Substitutions in a minibinder against a Chlamydiota SH2 domain-containing protein

Target, an SH2 domain-containing protein from Chlamydiota bacterium (possibly a single domain): MATFLNFSRAQEDNLKCVDFDVNAALRKNAWCPNLDPCKAEELLYSKPVYTYLLRPNMIGRGFSISFVHPNGTIHHDNFTLIDPRYGIWHNGNGSHVGKLEKVLCDMMECTPFDLKPLK

Starting binder: NEKERIRRRLLRILASLEEDIADYRVFIPVFKAKLAEHKAEAAANGEENTPESKALAALYKRVIKQLKKQLRDDIRDRRQVKQALRILAAL

Structure prediction before any mutation:
């Protein structure tokens, strides 16, 4: 990982670099492109704790997560992609900044081993 | 076998910390550049004092501050994991 992102912007333009693929990241994390929160709750009904899906933010720009909270209810939270070139995400109501998996774990207050993308 | 199981877990934690530390060292200058570019563009357009411009600058400053905190925390955690590995190796 030490070689990750050591290049200047000009050098990045001259190297064959793979830009961050937002759609691939969303698909790996149970992306549901046309889902509102009510339907998200229906899909998550009776699923194990930390089962989750990602969906469009109903009100603003960006994305939402819907997930089964340890208290047995379905929770929703918002997040955004703040740098699409490096795939850097931000929890809209929290403070955590980083790659998608880290932000999702922050929002759900869990570890990567707890994540259960809906399938 | 218990010692080996603990060692493997510590090594996985260490690898994750090293990856995050490397990422945050890259991300911090990325956002410093974004803040500087935003300020220059806003000044060039006479928009530096608009609420929208101030909000974006505040967001970038908050992101930089948070990344620095995350980096400090991970460096501290890395030190602790390395110490745990040294102790385990001596047993």
């Amino acid at each position: 990982m030490a070689t990750f992102l050591n290049f200047s912007r000009a050098q990045e333009d001259n190297l064959k670099c793979v830009d961050f693929d937002v759609n691939a990241a969303l698909r790996k994390n149970a992306w549901c492109p046309n889902l509102d929160p009510c339907k998200a709750e229906e899909l998550l009904y009776s699923k194990p704790v930390y089962t989750y899906l990602l969906r469009p933010n109903m009100i603003g720009r960006g994305f939402s997560i819907s997930f089964v909270h340890p208290n047995g209810t379905i929770h929703h939270d918002n997040f955004t992609l703040i740098d699409p070139r490096y795939g850097i995400w931000h929890n809209g109501n929290g403070s955590h900044v980083g790659k998608l998996e880290k932000v999702l774990c922050d929002m759900m207050e869990c570890t990567p081993f707890d994540l259960k993308p809906l399938k | 076998n218990e010692k080996e199981r603990i060692r493997r877990r510590l090594l996985r934690i260490l690898a994750s910390l090293e990856e995050d530390i490397a990422d945050y060292r890259v991300f911090i200058p990325v956002f410093k550049a974004k803040l500087a570019e935003h300020k220059a563009e806003a000044a060039a357009n006479g928009e530096e004092n608009t609420p929208e411009s101030k909000a974006l600058a505040a967001l970038y400053k908050r992101v930089i501050k948070q990344l620095k905190k995350q980096l400090r925390d991970d460096i501290r955690d890395r030190r602790q994991v390395k110490q745990a590995l040294r102790i385990l190796a001596a047993l």

All structures and binding effects here were computed, not measured, and would need testing at the bench.

1. The first step combined A22->I, V26->I and Q66->E. Only Q66 had steady contacts, hydrogen bonding to target S95 and lying against S95 and V97. Predicted binding fell sharply versus the starting binder. I26 reached target Y86, but the pose shifted, E66 lost S95, and binder D20 and Q70 lost target K102 and H96, respectively. Those broken polar links may explain the drop, though no single substitution could be blamed.

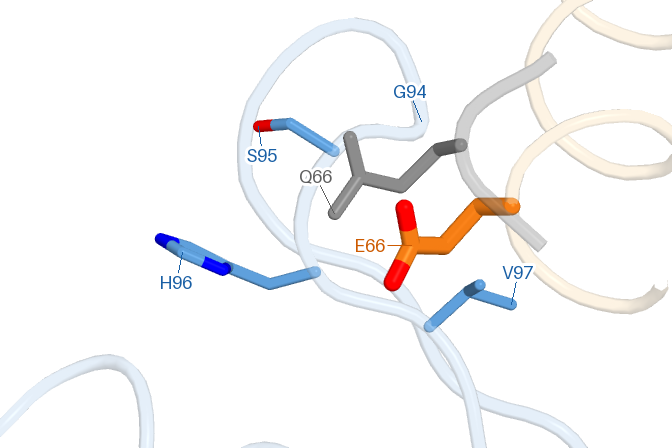
Q66->E near target S95, H96 and V97, with the old side chain gray, the new one orange and target residues blue. These views use one predicted model apiece and draw its polar contacts as dashes; the text counts only contacts that most of the models share.

2. Next came L17->N, K34->H and R62->Q. K34 had formed a salt bridge with target D83, while the others had no steady partner. Judged against the running best, the trio improved predicted binding and was carried forward. In a shifted pose, H34 hydrogen bonded to D83, Q62 grazed target H90 and S95, and N17 made no steady contact. Histidine may suit this aspartate, but its contribution was not isolated.

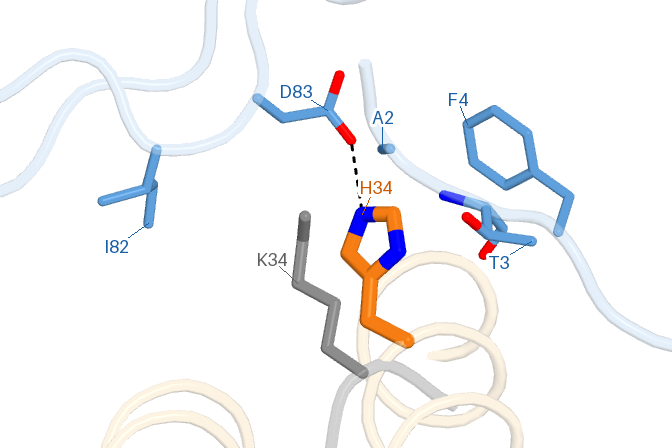
K34->H near target I82 and D83.

3. D23->N altered a first-helix residue that had formed a salt bridge with target K99. The variant was predicted to associate far less readily than the running best, and no reliable pose emerged. Asparagine keeps roughly the shape of aspartate without its charge, so the charge probably mattered.

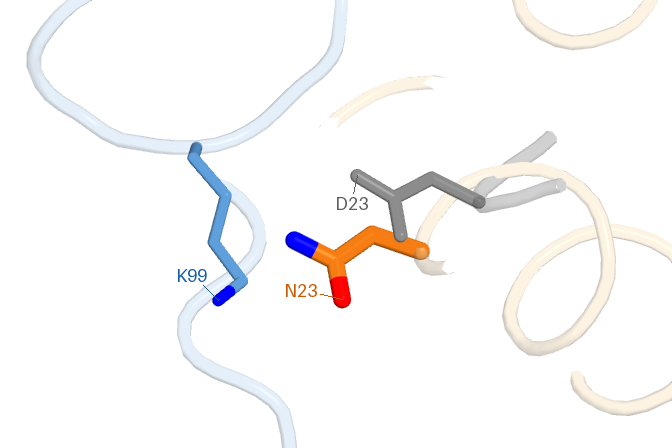
D23->N beside target K99.

4. E19->I, H34->Q and L67->A changed, respectively, a salt bridge partner of target K99, a hydrogen bond partner of D83 and a leucine resting on V97. With these on the binder, predicted binding was far below the running best. The complex could not be modelled with confidence. Losing a charge and shrinking a hydrophobic side chain were both plausible causes.

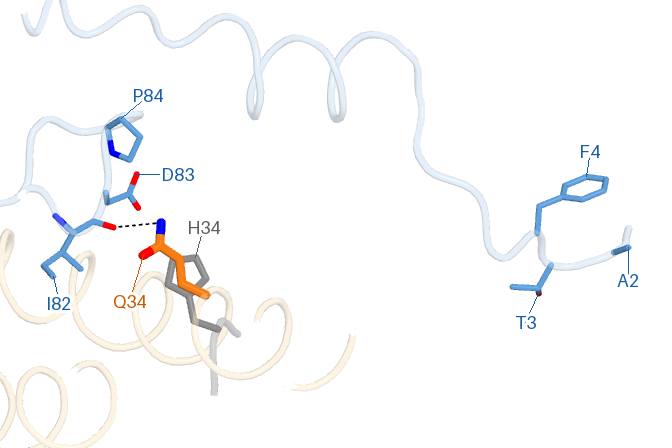
H34->Q near target I82, D83 and P84.

5. F27->V replaced a ring that lay against target Y86 and I88. Compared with the running best, it greatly diminished predicted binding. V27 still touched both, but the binder moved: S16 and D20 lost target K102, and D20 replaced E19 at target K99. The ring's bulk may have kept the first helix aligned with these lysines.

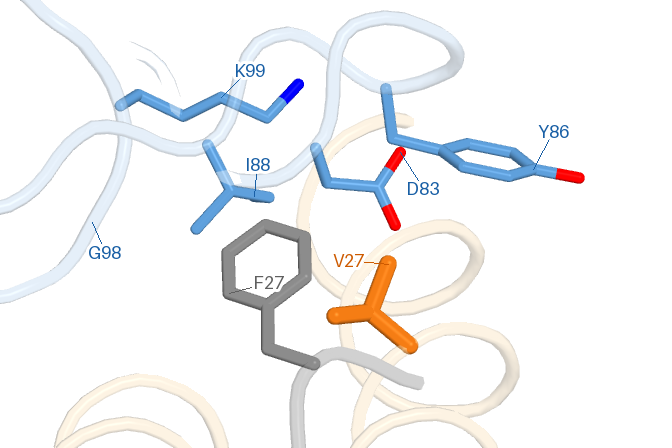
F27->V near target Y86, I88 and K99.

6. F31->L changed the ring one turn along, which covered target I82 and I88. This variant was expected to associate about as readily as the running best and was not kept. L31 touched only I88, while binder F27 reached target G98 in a shifted pose, perhaps compensating.

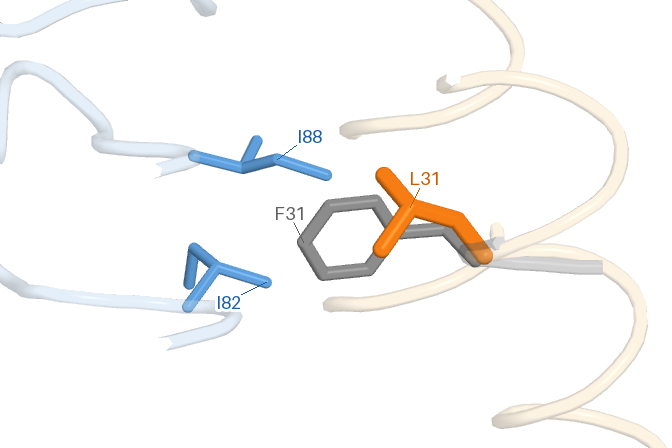
F31->L beside target I82 and I88, with the old binder overlaid on the new pose.

7. This step combined D23->Y, E37->M and L67->F. D23 had paired with target K99, L67 had rested on target V97, and E37 had no steady contact. Predicted binding dropped steeply versus the running best, with no dependable pose. Removing the D23 charge again seemed a likely cause, although the larger rings might also have crowded the interface.

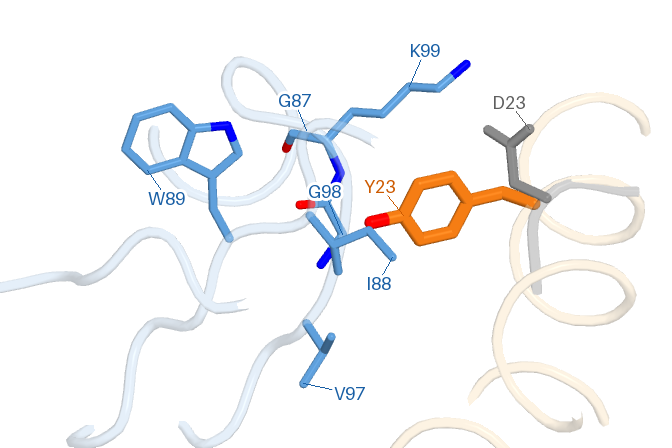
D23->Y near target I88 and K99, with the variant overlaid on the earlier design's pose.

8. Q66->T shortened a second-helix residue that had hydrogen bonded to the backbone of target S95 and touched S95 and V97. Judged against the running best, it left predicted binding about the same and was not kept. T66 sat against target H96 and V97, suggesting that the hydrogen bond was replaceable.

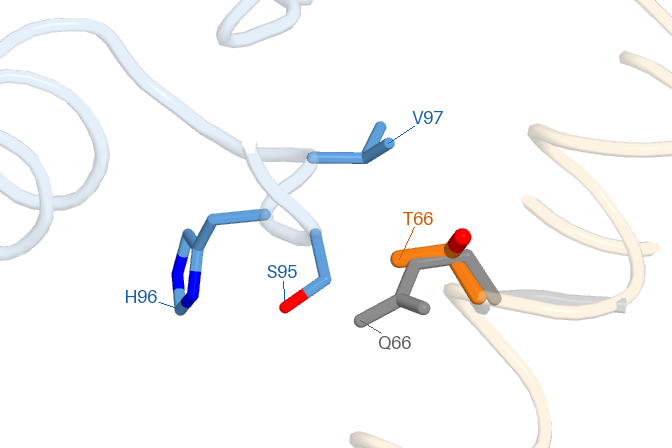
Q66->T beside target S95, H96 and V97.

9. L59->F enlarged a second-helix residue that had only brushed target H90. The variant was predicted to associate more readily and became the running best. F59 lay against target I82 and H90. As the pose shifted, binder Q66 left target V97 and moved its hydrogen bond from the S95 backbone to the side chain. The ring probably covered surface that leucine could not reach.

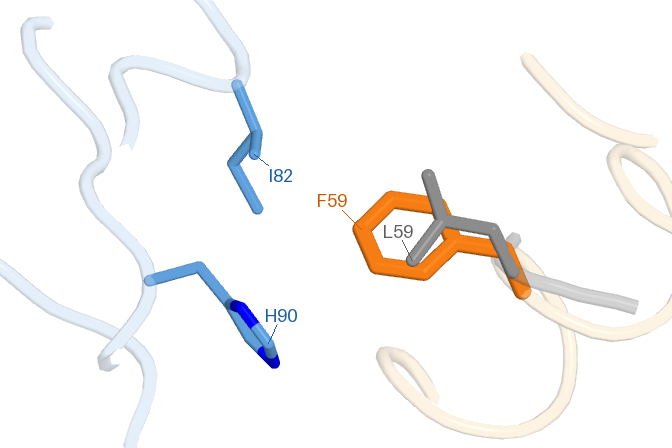
L59->F beside target I82 and H90.

10. F31->M replaced the ring on target I82 and I88 with a flexible chain. Predicted binding was essentially flat versus the running best, so F31 stayed. Methionine kept both contacts, suggesting that this spot needed hydrophobicity more than aromaticity.

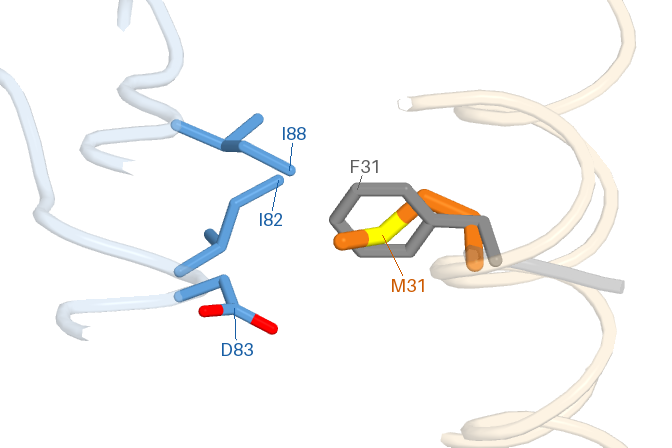
F31->M near target I82 and I88.

11. V26->F, F31->I and V63->L came together. On the target, V26 had touched Y86, F31 had touched I82 and I88, and V63 had touched I82 and V97. Against the running best, they made little predicted difference and were not kept. F26 retained Y86, I31 lost I82, and L63 traded V97 for target H90, while binder V30 gained I88 and Q66 regained V97. Gains and losses may have cancelled.

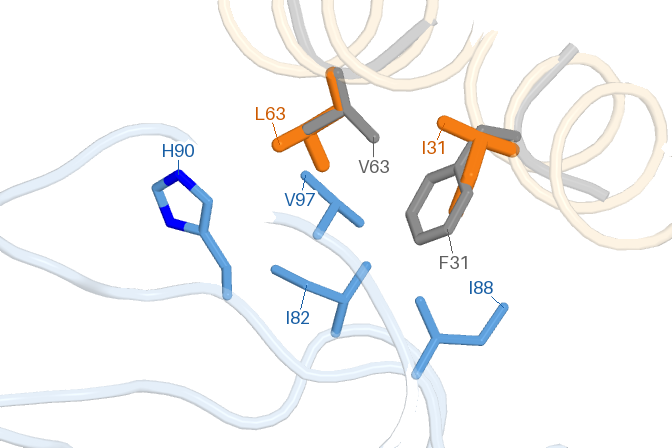
V63->L and F31->I near target I82, I88, H90 and V97, with the old binder overlaid on the new pose.

12. Among S16->F, V81->T and K82->R, only the first altered a steady contact, a hydrogen bond to target K102. The variant was predicted to associate about as readily as the running best, which stayed. F16 instead met target P112 and F113, and binder I13 also reached F113. T81 and R82 found no steady partner. New nonpolar contact may have offset the lost bond.

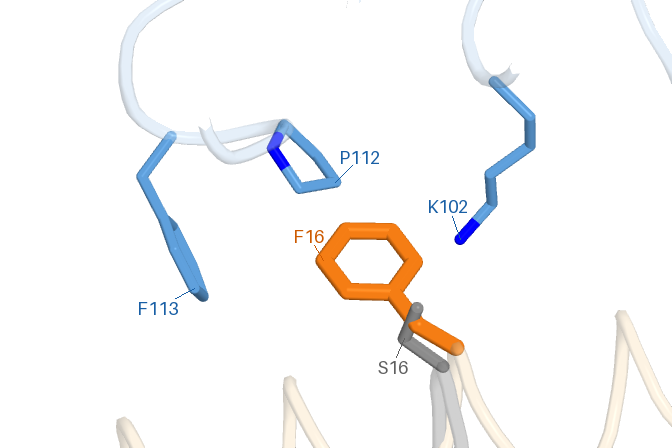
S16->F near target K102, P112 and F113.

13. S16->F was then tried alone, again replacing the serine bonded to target K102. Computed binding was about level with the running best, so S16 stayed. The same new contacts appeared, supporting an even trade and suggesting that V81->T and K82->R had done little.

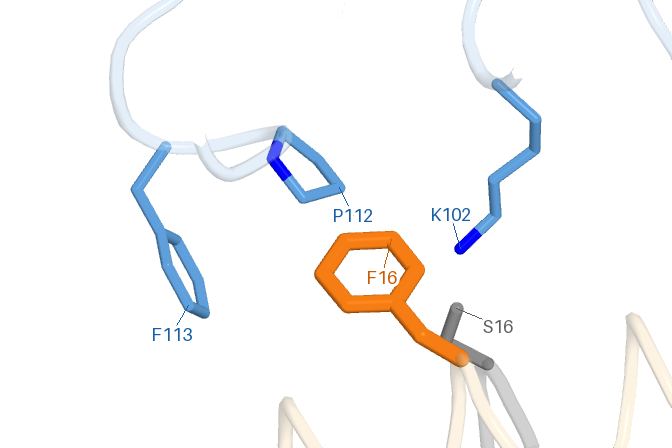
S16->F beside target K102, P112 and F113.

14. Next were R12->K, F31->Y and F59->Q. R12 had leaned on target F113, F31 on target I82 and I88, and F59 on target I82 and H90. Judged against the running best, the set greatly diminished predicted binding, and no trustworthy pose was found. Placing polar groups near the isoleucines may have been costly, but the three effects could not be separated.

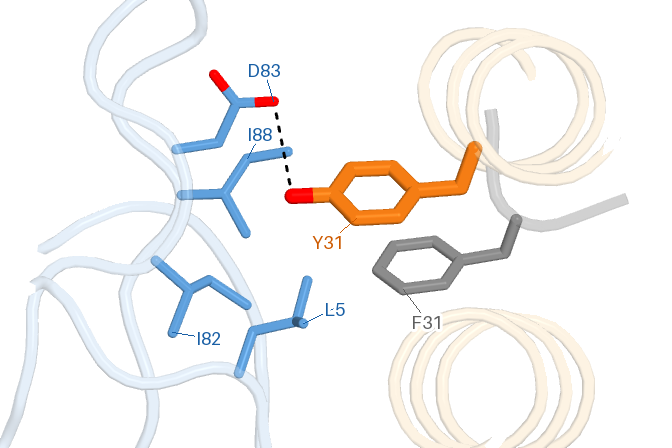
F31->Y near target I82, D83 and I88.

15. F31->I and V63->L returned with Q66->A. F31 had contacted target I82 and I88, V63 had contacted I82 and V97, and Q66 had hydrogen bonded to target S95. The variant was expected to associate about as readily as the running best and was not kept. In a shifted pose, I31 lost I82 and A66 only skimmed S95 and V97. L63 added target H90 and binder V30 added I88, possibly making up the difference.

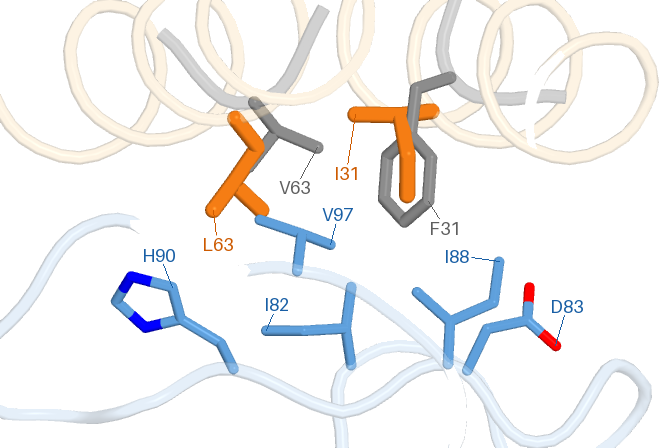
V63->L and F31->I near target I82, I88, H90 and V97.

16. S16->A, H34->V and Q66->A replaced residues that had hydrogen bonded to target K102, D83 and S95, respectively. Predicted binding was down versus the running best. A16 had no steady contact, V34 grazed target R85, and A66 grazed S95 and V97. The pose shifted, and binder Q70 lost target H96. Since other variants had tolerated losing the bonds at 16 and 66, H34->V or the combined loss seemed the likelier cause.

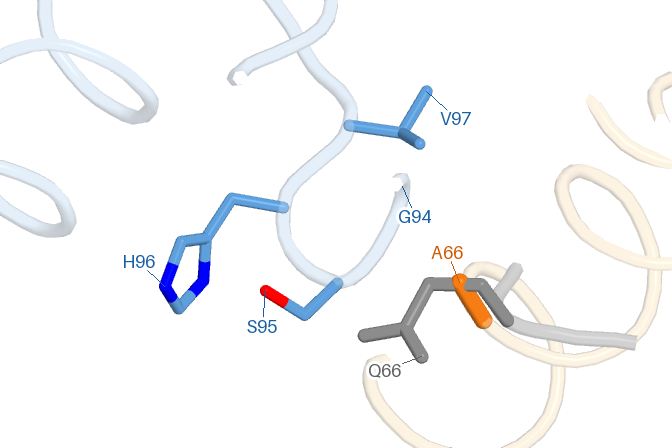
Q66->A near target S95, H96 and V97.

The best design overall came from step 9 and carried L17->N, K34->H, L59->F and R62->Q. It was predicted to bind far better than the start, with a confidently modelled interface.

Final binder: NEKERIRRRLLRILASNEEDIADYRVFIPVFKAHLAEHKAEAAANGEENTPESKALAAFYKQVIKQLKKQLRDDIRDRRQVKQALRILAAL

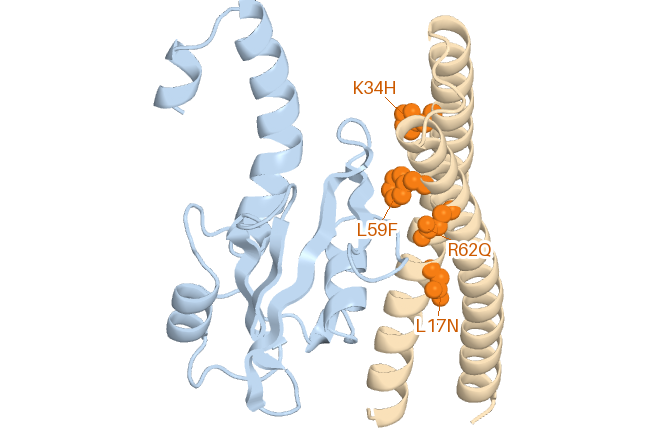
The final complex, with the target pale blue, the binder pale orange and side chains that differ from the start as orange spheres.

On the binder's first helix, the predictions favored acidic residues facing target lysines: E19 and D23 at K99, and D20 at K102, with the clearest evidence for D23. They also favored a bulky F27 against target I88 and a nonpolar residue at 31, where leucine and methionine did about as well as phenylalanine. A hydrogen bonding partner for target D83 appeared useful at 34, though that position was never changed alone.

On the second helix, the predictions favored F59 against target I82 and H90. The best design also kept hydrophobic V63 and L67 on target V97, and Q70 hydrogen bonded to target H96 and the V97 backbone. Binder positions 16 and 66 were more forgiving. The changes to avoid, by these predictions, were neutralizing D23, shrinking F27 to valine and removing several hydrogen bonds at once, along with, less certainly, adding polar groups at 31 and 59.